Mutations in a Minibinder for Ribosomal Protein mL49

The target was large ribosomal subunit protein mL49 from Mucoromycotina.

Target sequence: MLRSLTLLARRSYTTANNAPSYFVSRTSNNGIPVYTDFKNGGTQHLTIIRRIEGDAEALKNEIVALFPDAPSNFARVNPVNNHIILKGIHMNEIKEWLIQKGF

Starting binder sequence: DNDEERRRYRRKMRRYERRRRAFDRMEFRMERRLARLLKAGTEKSKKEYKEFRAYYDEVIDKFYEMFNYEMAILYYEEKLLNQ

Modelled complex:
Amino acid sequence: MLRSLTLLARRSYTTANNAPSYFVSRTSNNGIPVYTDFKNGGTQHLTIIRRIEGDAEALKNEIVALFPDAPSNFARVNPVNNHIILKGIHMNEIKEWLIQKGF
Amino acid sequence: DNDEERRRYRRKMRRYERRRRAFDRMEFRMERRLARLLKAGTEKSKKEYKEFRAYYDEVIDKFYEMFNYEMAILYYEEKLLNQ
Repeated sequence: MLRSLTLLARRSYTTANNAPSYFVSRTSNNGIPVYTDFKNGGTQHLTIIRRIEGDAEALKNEIVALFPDAPSNFARVNPVNNHIILKGIHMNEIKEWLIQKGF
Repeated sequence: DNDEERRRYRRKMRRYERRRRAFDRMEFRMERRLARLLKAGTEKSKKEYKEFRAYYDEVIDKFYEMFNYEMAILYYEEKLLNQ
């Protein structure tokens, strides 16, 4: 009976106490704000991560670690709106990863 | 006819690109306002940043959701034409 309560307490404690220095909020439609973007007449593919509160550089660094073979200019943060921009189409991978992190 | 399908795809892509450029101009203007509010650094400007950022997030999410859907269709059509 208390096993579920213990798990909830551990998850809550871990999330609250070990929460990263950033948070990704969901959209009004309860969606994870990760989108594919096409630039330069459709020849440049980007993945955009939006609604980041806090340290977007920390989040970017964690994401970059998922792609060890990526080039040096694979990812950047736009400091005005706190978006992360990745080269390529990675929307589903990033969404799944964010879900696993608890967002 | 494959040539007709390719012409039709190019027309859809050009229409998408026009609409996308209009959105990019709007997004750029909104980002400039965010940047000005951040740079000012007053208590008033920090409050305005939070309020405008919330509005910005709502507007931009809806446009990205729309364009992401439309782009997925165009990407699929491109794949078919290049088989």

Every structure and outcome below reflects a computer model's assessment of the interface, and none was measured in a laboratory.

1. E58D+I60E+Y64N left predicted binding essentially unchanged from the starting design, which remained the running best. On the binder's second helix, the shorter D58 lost the salt bridge to target R51, while E60 formed one with target R50. N64 touched only target Y35, whereas tyrosine had also reached D37 and R50. The binder shifted, bringing its M13 against target F38, G41 and G42, so gains may have offset losses.

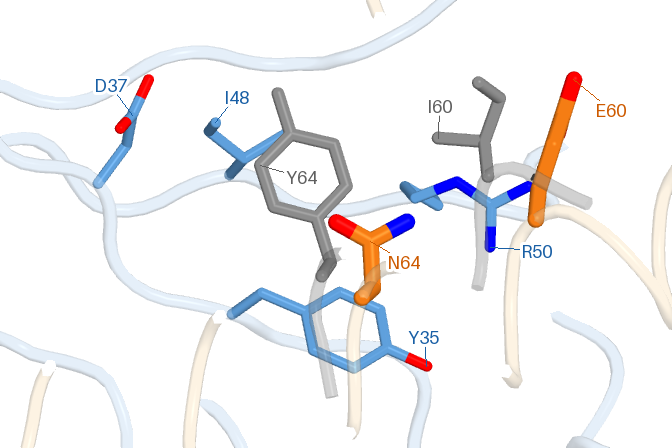
Y64N and I60E near target Y35, D37 and R50, with old side chains in gray, new ones in orange and target residues in blue. Throughout, dashed lines are the polar contacts of just the one model drawn; the text goes by what most predictions agree on, which may be fewer bonds.

2. R53L+D61L+E65Q reduced predicted binding and was set aside. Binder D61 had hydrogen-bonded to target Y35 and paired with R50 and R51, but leucine merely rested against Y35. L53 lost a hydrogen bond to the backbone of target N81, and Q65 made no lasting contact. Removing a negative charge beside two arginines was a plausible cause, though it was not isolated.

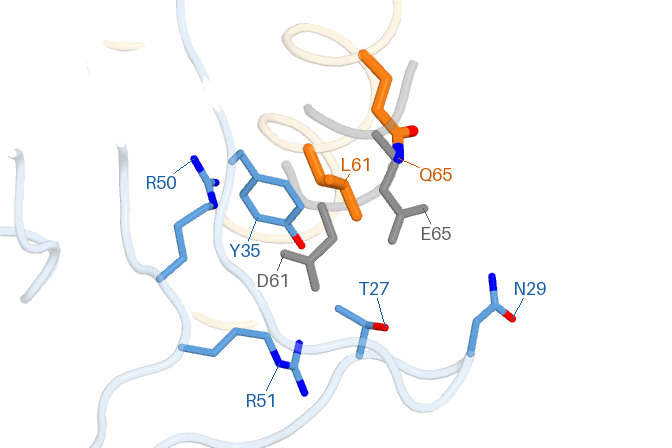
D61L and E65Q beside target N29, Y35, R50 and R51.

3. Y49F+R53E+I60V was level with the running best by the score and was not kept. The binder lost its hydrogen bonds to the backbone of target V80 and N81, while V60 still touched target R50. In a shifted pose, F49 met target L2 and E53 formed a salt bridge with target R3, perhaps compensating.

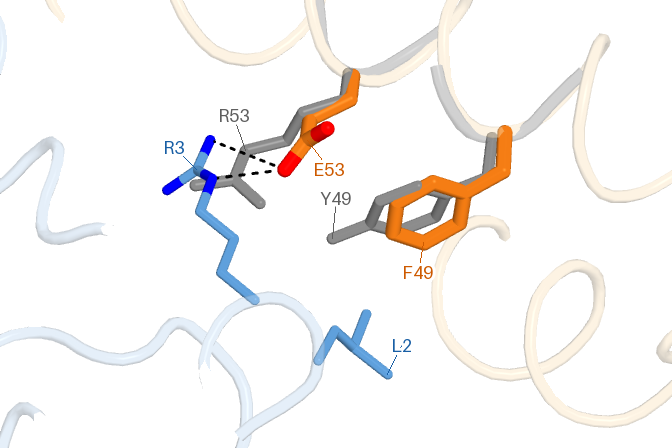
R53E and Y49F near target L2 and R3, with the old binder laid onto the new pose.

4. R53E+Y56R+D61R made the candidate far less likely to bind, by the model, and it was dropped. No reliable placement emerged, so the new contacts could not be read. Binder R53 and Y56 had both hydrogen-bonded to target N81, and D61 had faced target R50 and R51, where another arginine would probably be repelled.

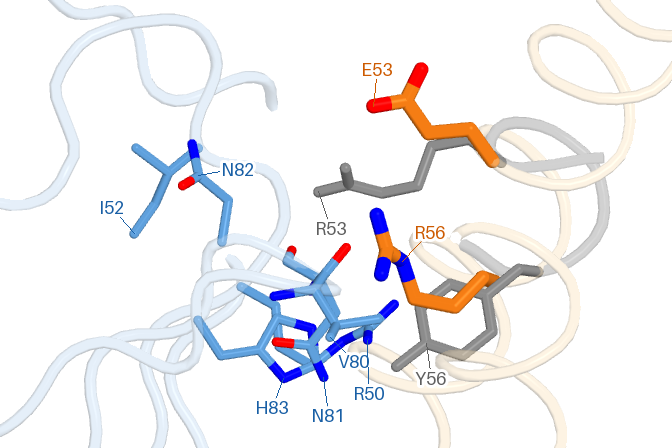
R53E and Y56R near target V80, N81 and H83, with the candidate laid onto the earlier design's pose.

5. With D24Q+E31R+Y64F, predicted binding was about the same, and the running best stood. Q24 gave up the salt bridge to target K39, and R31 traded a hydrogen bond with target N81 for contact with V80. F64 still lay against target Y35 and R50, suggesting that the ring could serve without its hydroxyl.

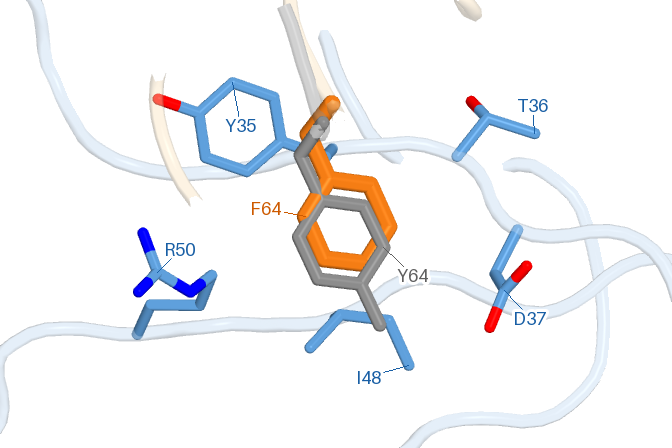
Y64F among target Y35, D37 and R50.

6. E31D+Y49I+D61E proved inferior by the score and was discarded. D31 kept the hydrogen bond to target N81, but I49 could not replace tyrosine's bond to the backbone of target V80. E61 held on to target Y35 and R51 but lost the salt bridge with R50. Either loss could have mattered, since even a mutation that preserves charge can misplace it.

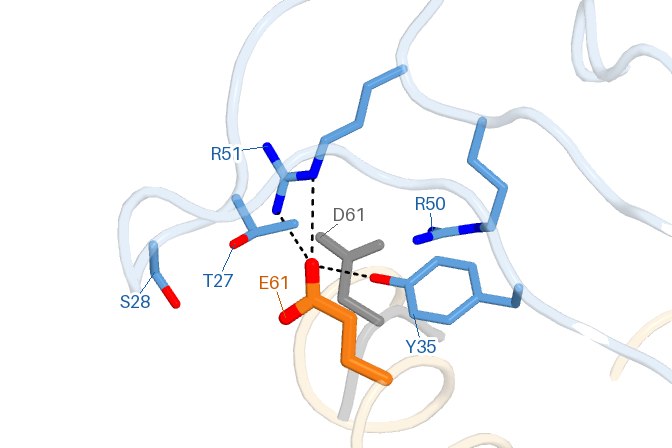
D61E beside target T27, Y35, R50 and R51.

7. Y49F+D61Y sharply reduced predicted binding and was not adopted. The model could not place this candidate with confidence. Y49F had been tolerated in candidate 3, albeit in a shifted pose, so suspicion fell mainly on the bulky, neutral tyrosine replacing the aspartate that had paired with target R50 and R51.

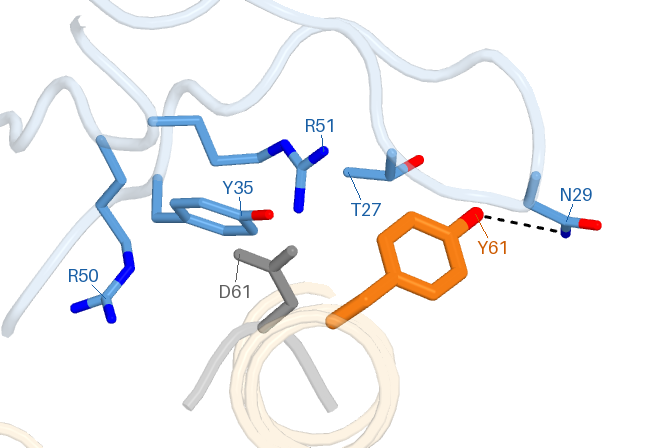
D61Y with target Y35, R50 and R51.

8. E31K+A35E+E65D was about as likely to bind as the running best, by the model, and did not replace it. K31 lost the hydrogen bond to target N81 and joined binder E35 against target V80. The shorter D65 only grazed target Y35, where glutamate had rested. These positions appeared fairly tolerant of changes in charge or length.

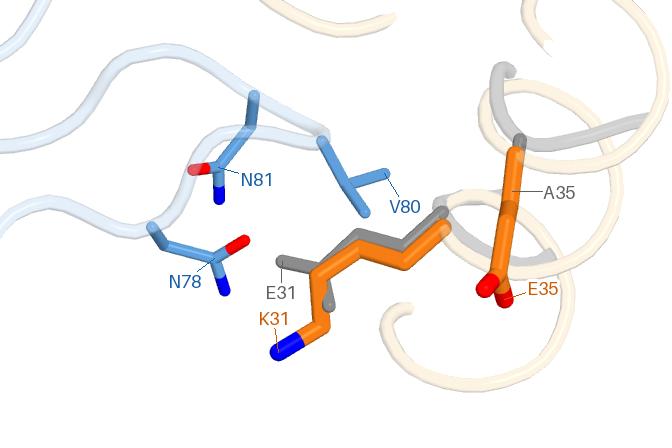
E31K and A35E near target N78, V80 and N81.

9. E17N+R53M+Y64F improved predicted binding and became the running best. N17 lost a faint contact with target G41. M53 lay against target N81 without arginine's hydrogen bond, and F64 rested on target Y35 and D37. Elsewhere, binder E31 switched its hydrogen bond from target N81 to N78, and binder E65 gained one to target N29. Removing a positive charge near the target's arginines may have helped, but no mutation could be credited alone.

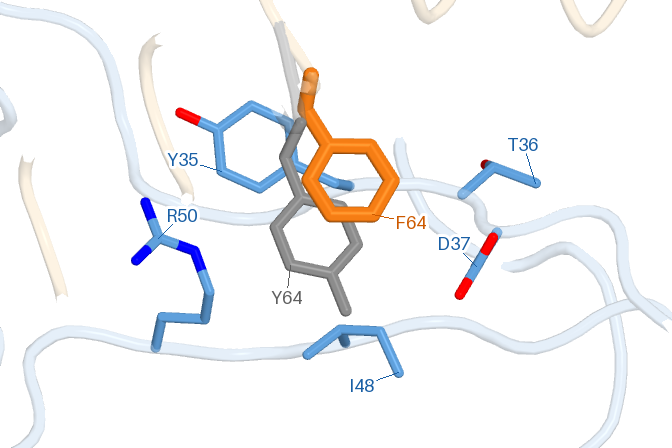
Y64F beside target Y35, T36, D37 and R50.

10. Adding I60A+N68W gave a candidate superior by the score, and both mutations were carried forward. The small A60 still touched target R50. Binder N68 had only brushed target T36 in candidate 9, whereas the broad tryptophan ring lay against both T36 and M91. Binder D57 also exchanged a backbone hydrogen bond with target R50 for one with R51. Extra buried surface, less crowding at R50, or both could explain the gain.

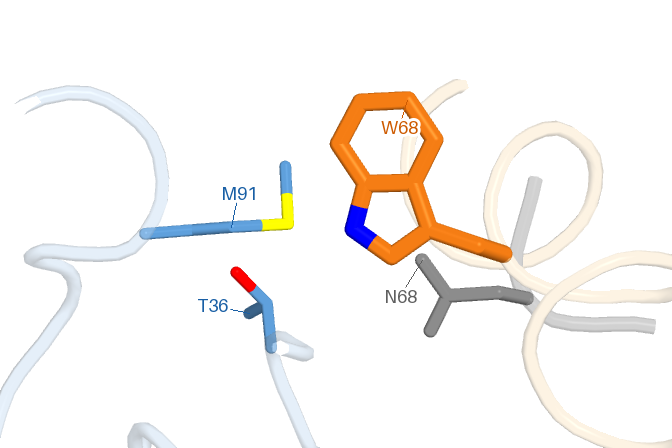
N68W with target T36 and M91.

11. Predicted binding was reduced by K12R+F64Y+K79L, so candidate 10 remained the running best. Binder positions 12 and 79 had no persistent target contact before or after. Y64 added hydrogen bonds to target D37 and R50, yet binder W68 lost its hold on target T36 and M91. The tyrosine may have fitted poorly alongside a tryptophan one helical turn away.

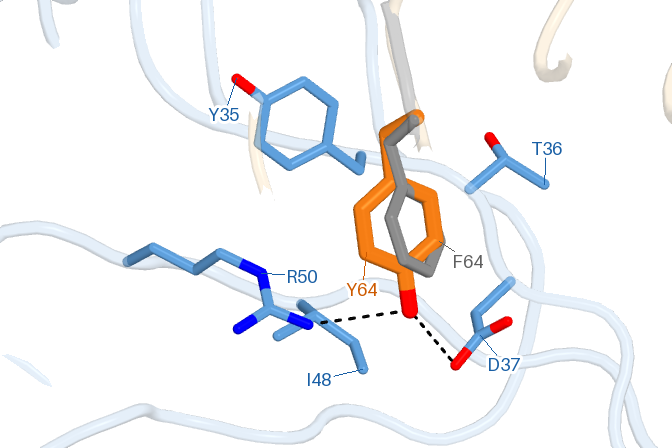
F64Y near target Y35, D37 and R50.

12. E31K+L34F+Y56F was far inferior by the score and was rejected. K31 and F56 each lost a hydrogen bond to target N81, leaving F56 against target H83 alone. F34 touched target V80 as well as N81, while binder A35 lost contact with V80. Because E31K had been tolerated in candidate 8, the missing hydroxyl or crowding by F34 seemed the likelier cause.

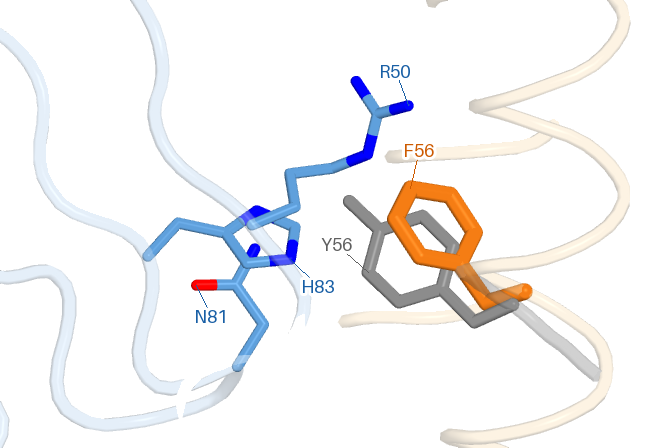
Y56F beside target R50, N81 and H83.

13. R20K+M53K+A60L made no clear difference to predicted binding, and candidate 10 stayed in place. K20 preserved the salt bridge with target D37 and added a hydrogen bond to the backbone of F38. K53 touched target N81 but no longer H83, and L60 met target R50 as alanine had. Hydrogen bonds lost by binder E31 and D57 may have cancelled any gain.

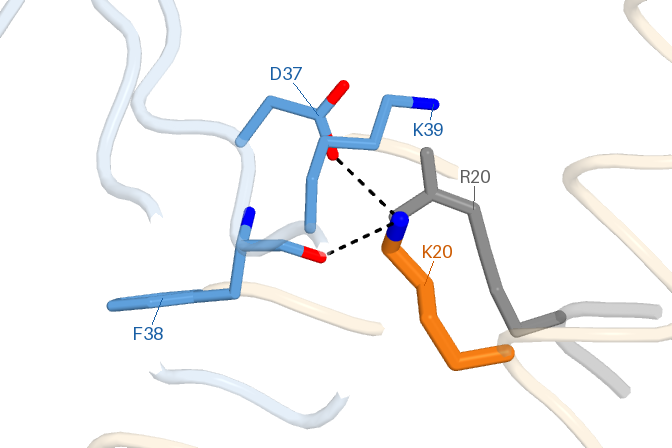
R20K near target D37, F38 and K39.

14. By the model, D61Q+F64L+Y75I was less likely to bind, and it went no further. Neutral Q61 replaced the salt bridge to target R51 with a hydrogen bond and lost the bond to Y35. L64 kept contact with target R50 but not Y35 or D37, and I75 reached target F38 but not H45. The loss of charge and of aromatic surface could both have contributed.

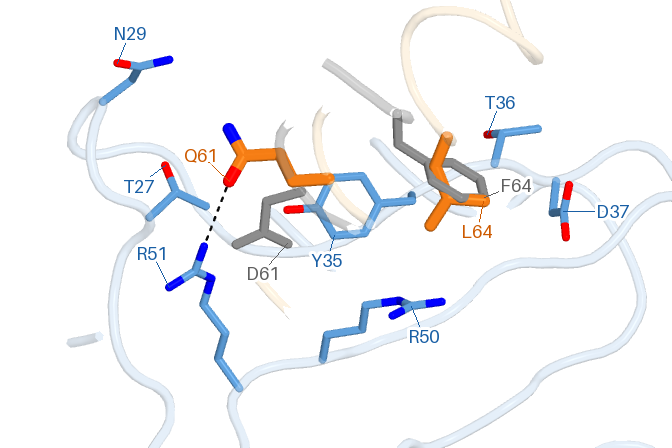
D61Q and F64L among target Y35, D37, R50 and R51.

15. D57L+D61E reduced predicted binding, leaving the running best as it was. L57 lay against target R50 and R51 but could not reproduce aspartate's hydrogen bonds to target H83 and the R51 backbone. E61 kept the salt bridge to target R51 while losing Y35. As in candidate 6, glutamate seemed too long to make all of aspartate's interactions.

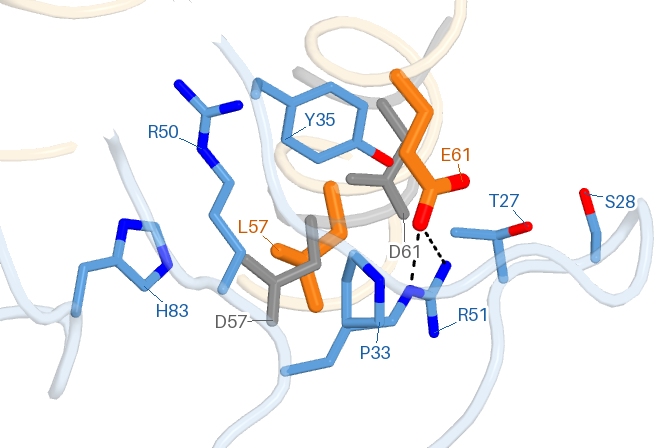
D61E and D57L near target Y35, R50, R51 and H83.

16. R20K+F64Y+W68N improved predicted binding and became the running best. K20 again paired with target D37 and bonded to the backbone of F38. Y64 hydrogen-bonded to target D37, while N68 gave up contact with target M91 and bonded to the backbone of T36. Binder D24 also regained its salt bridge with target K39. The contrast with candidate 11 suggested that Y64 worked better beside asparagine than tryptophan, although the accompanying mutations also differed.

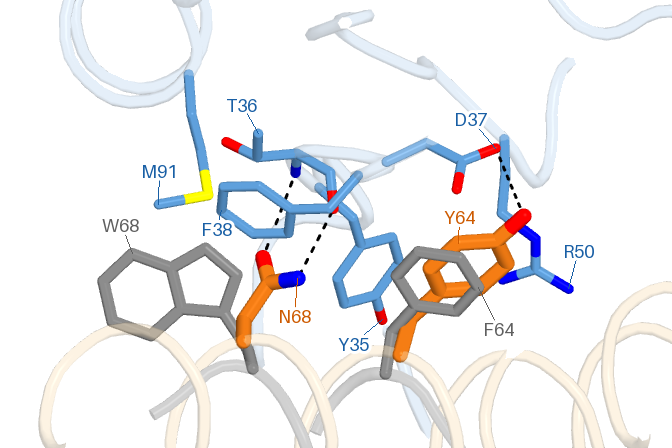
F64Y and W68N beside target Y35, T36, D37 and M91.

Candidate 16 was the best overall, with a confidently modelled interface and greatly improved predicted binding relative to the start. Positions 64 and 68 had returned to their starting residues, leaving a net change of E17N+R20K+R53M+I60A.

Final binder sequence: DNDEERRRYRRKMRRYNRRKRAFDRMEFRMERRLARLLKAGTEKSKKEYKEFMAYYDEVADKFYEMFNYEMAILYYEEKLLNQ

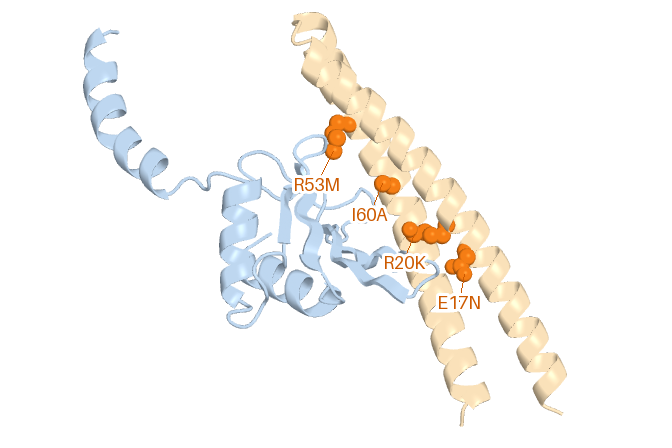
The final complex, with the target in pale blue, the binder in pale orange and side chains that differ from the start as orange spheres.

The predictions favored a binder whose second helix presented acidic D57, E58 and D61 to target R50 and R51. Aspartate at 61, which also hydrogen-bonded to target Y35, was the clearest preference. Every candidate that replaced it fared worse, even with glutamate, although none changed it alone. Nearby, the predictions favored an aromatic ring at binder position 64 against target Y35, with the best design pairing Y64 with N68.

On one flank, the favored binder offered the hydroxyls of Y49 and Y56 to the target's V80–N81 loop, with its uncharged M53 alongside. On the other, binder K20 and D24 complemented target D37 and K39, and binder M71 covered target F38. Binder positions 31, 35 and 60 appeared more permissive. The predictions argued against neutral or positive residues at 61, leucine in place of D57, combining Y64 with W68, and removing the Y56 hydroxyl while enlarging residue 34.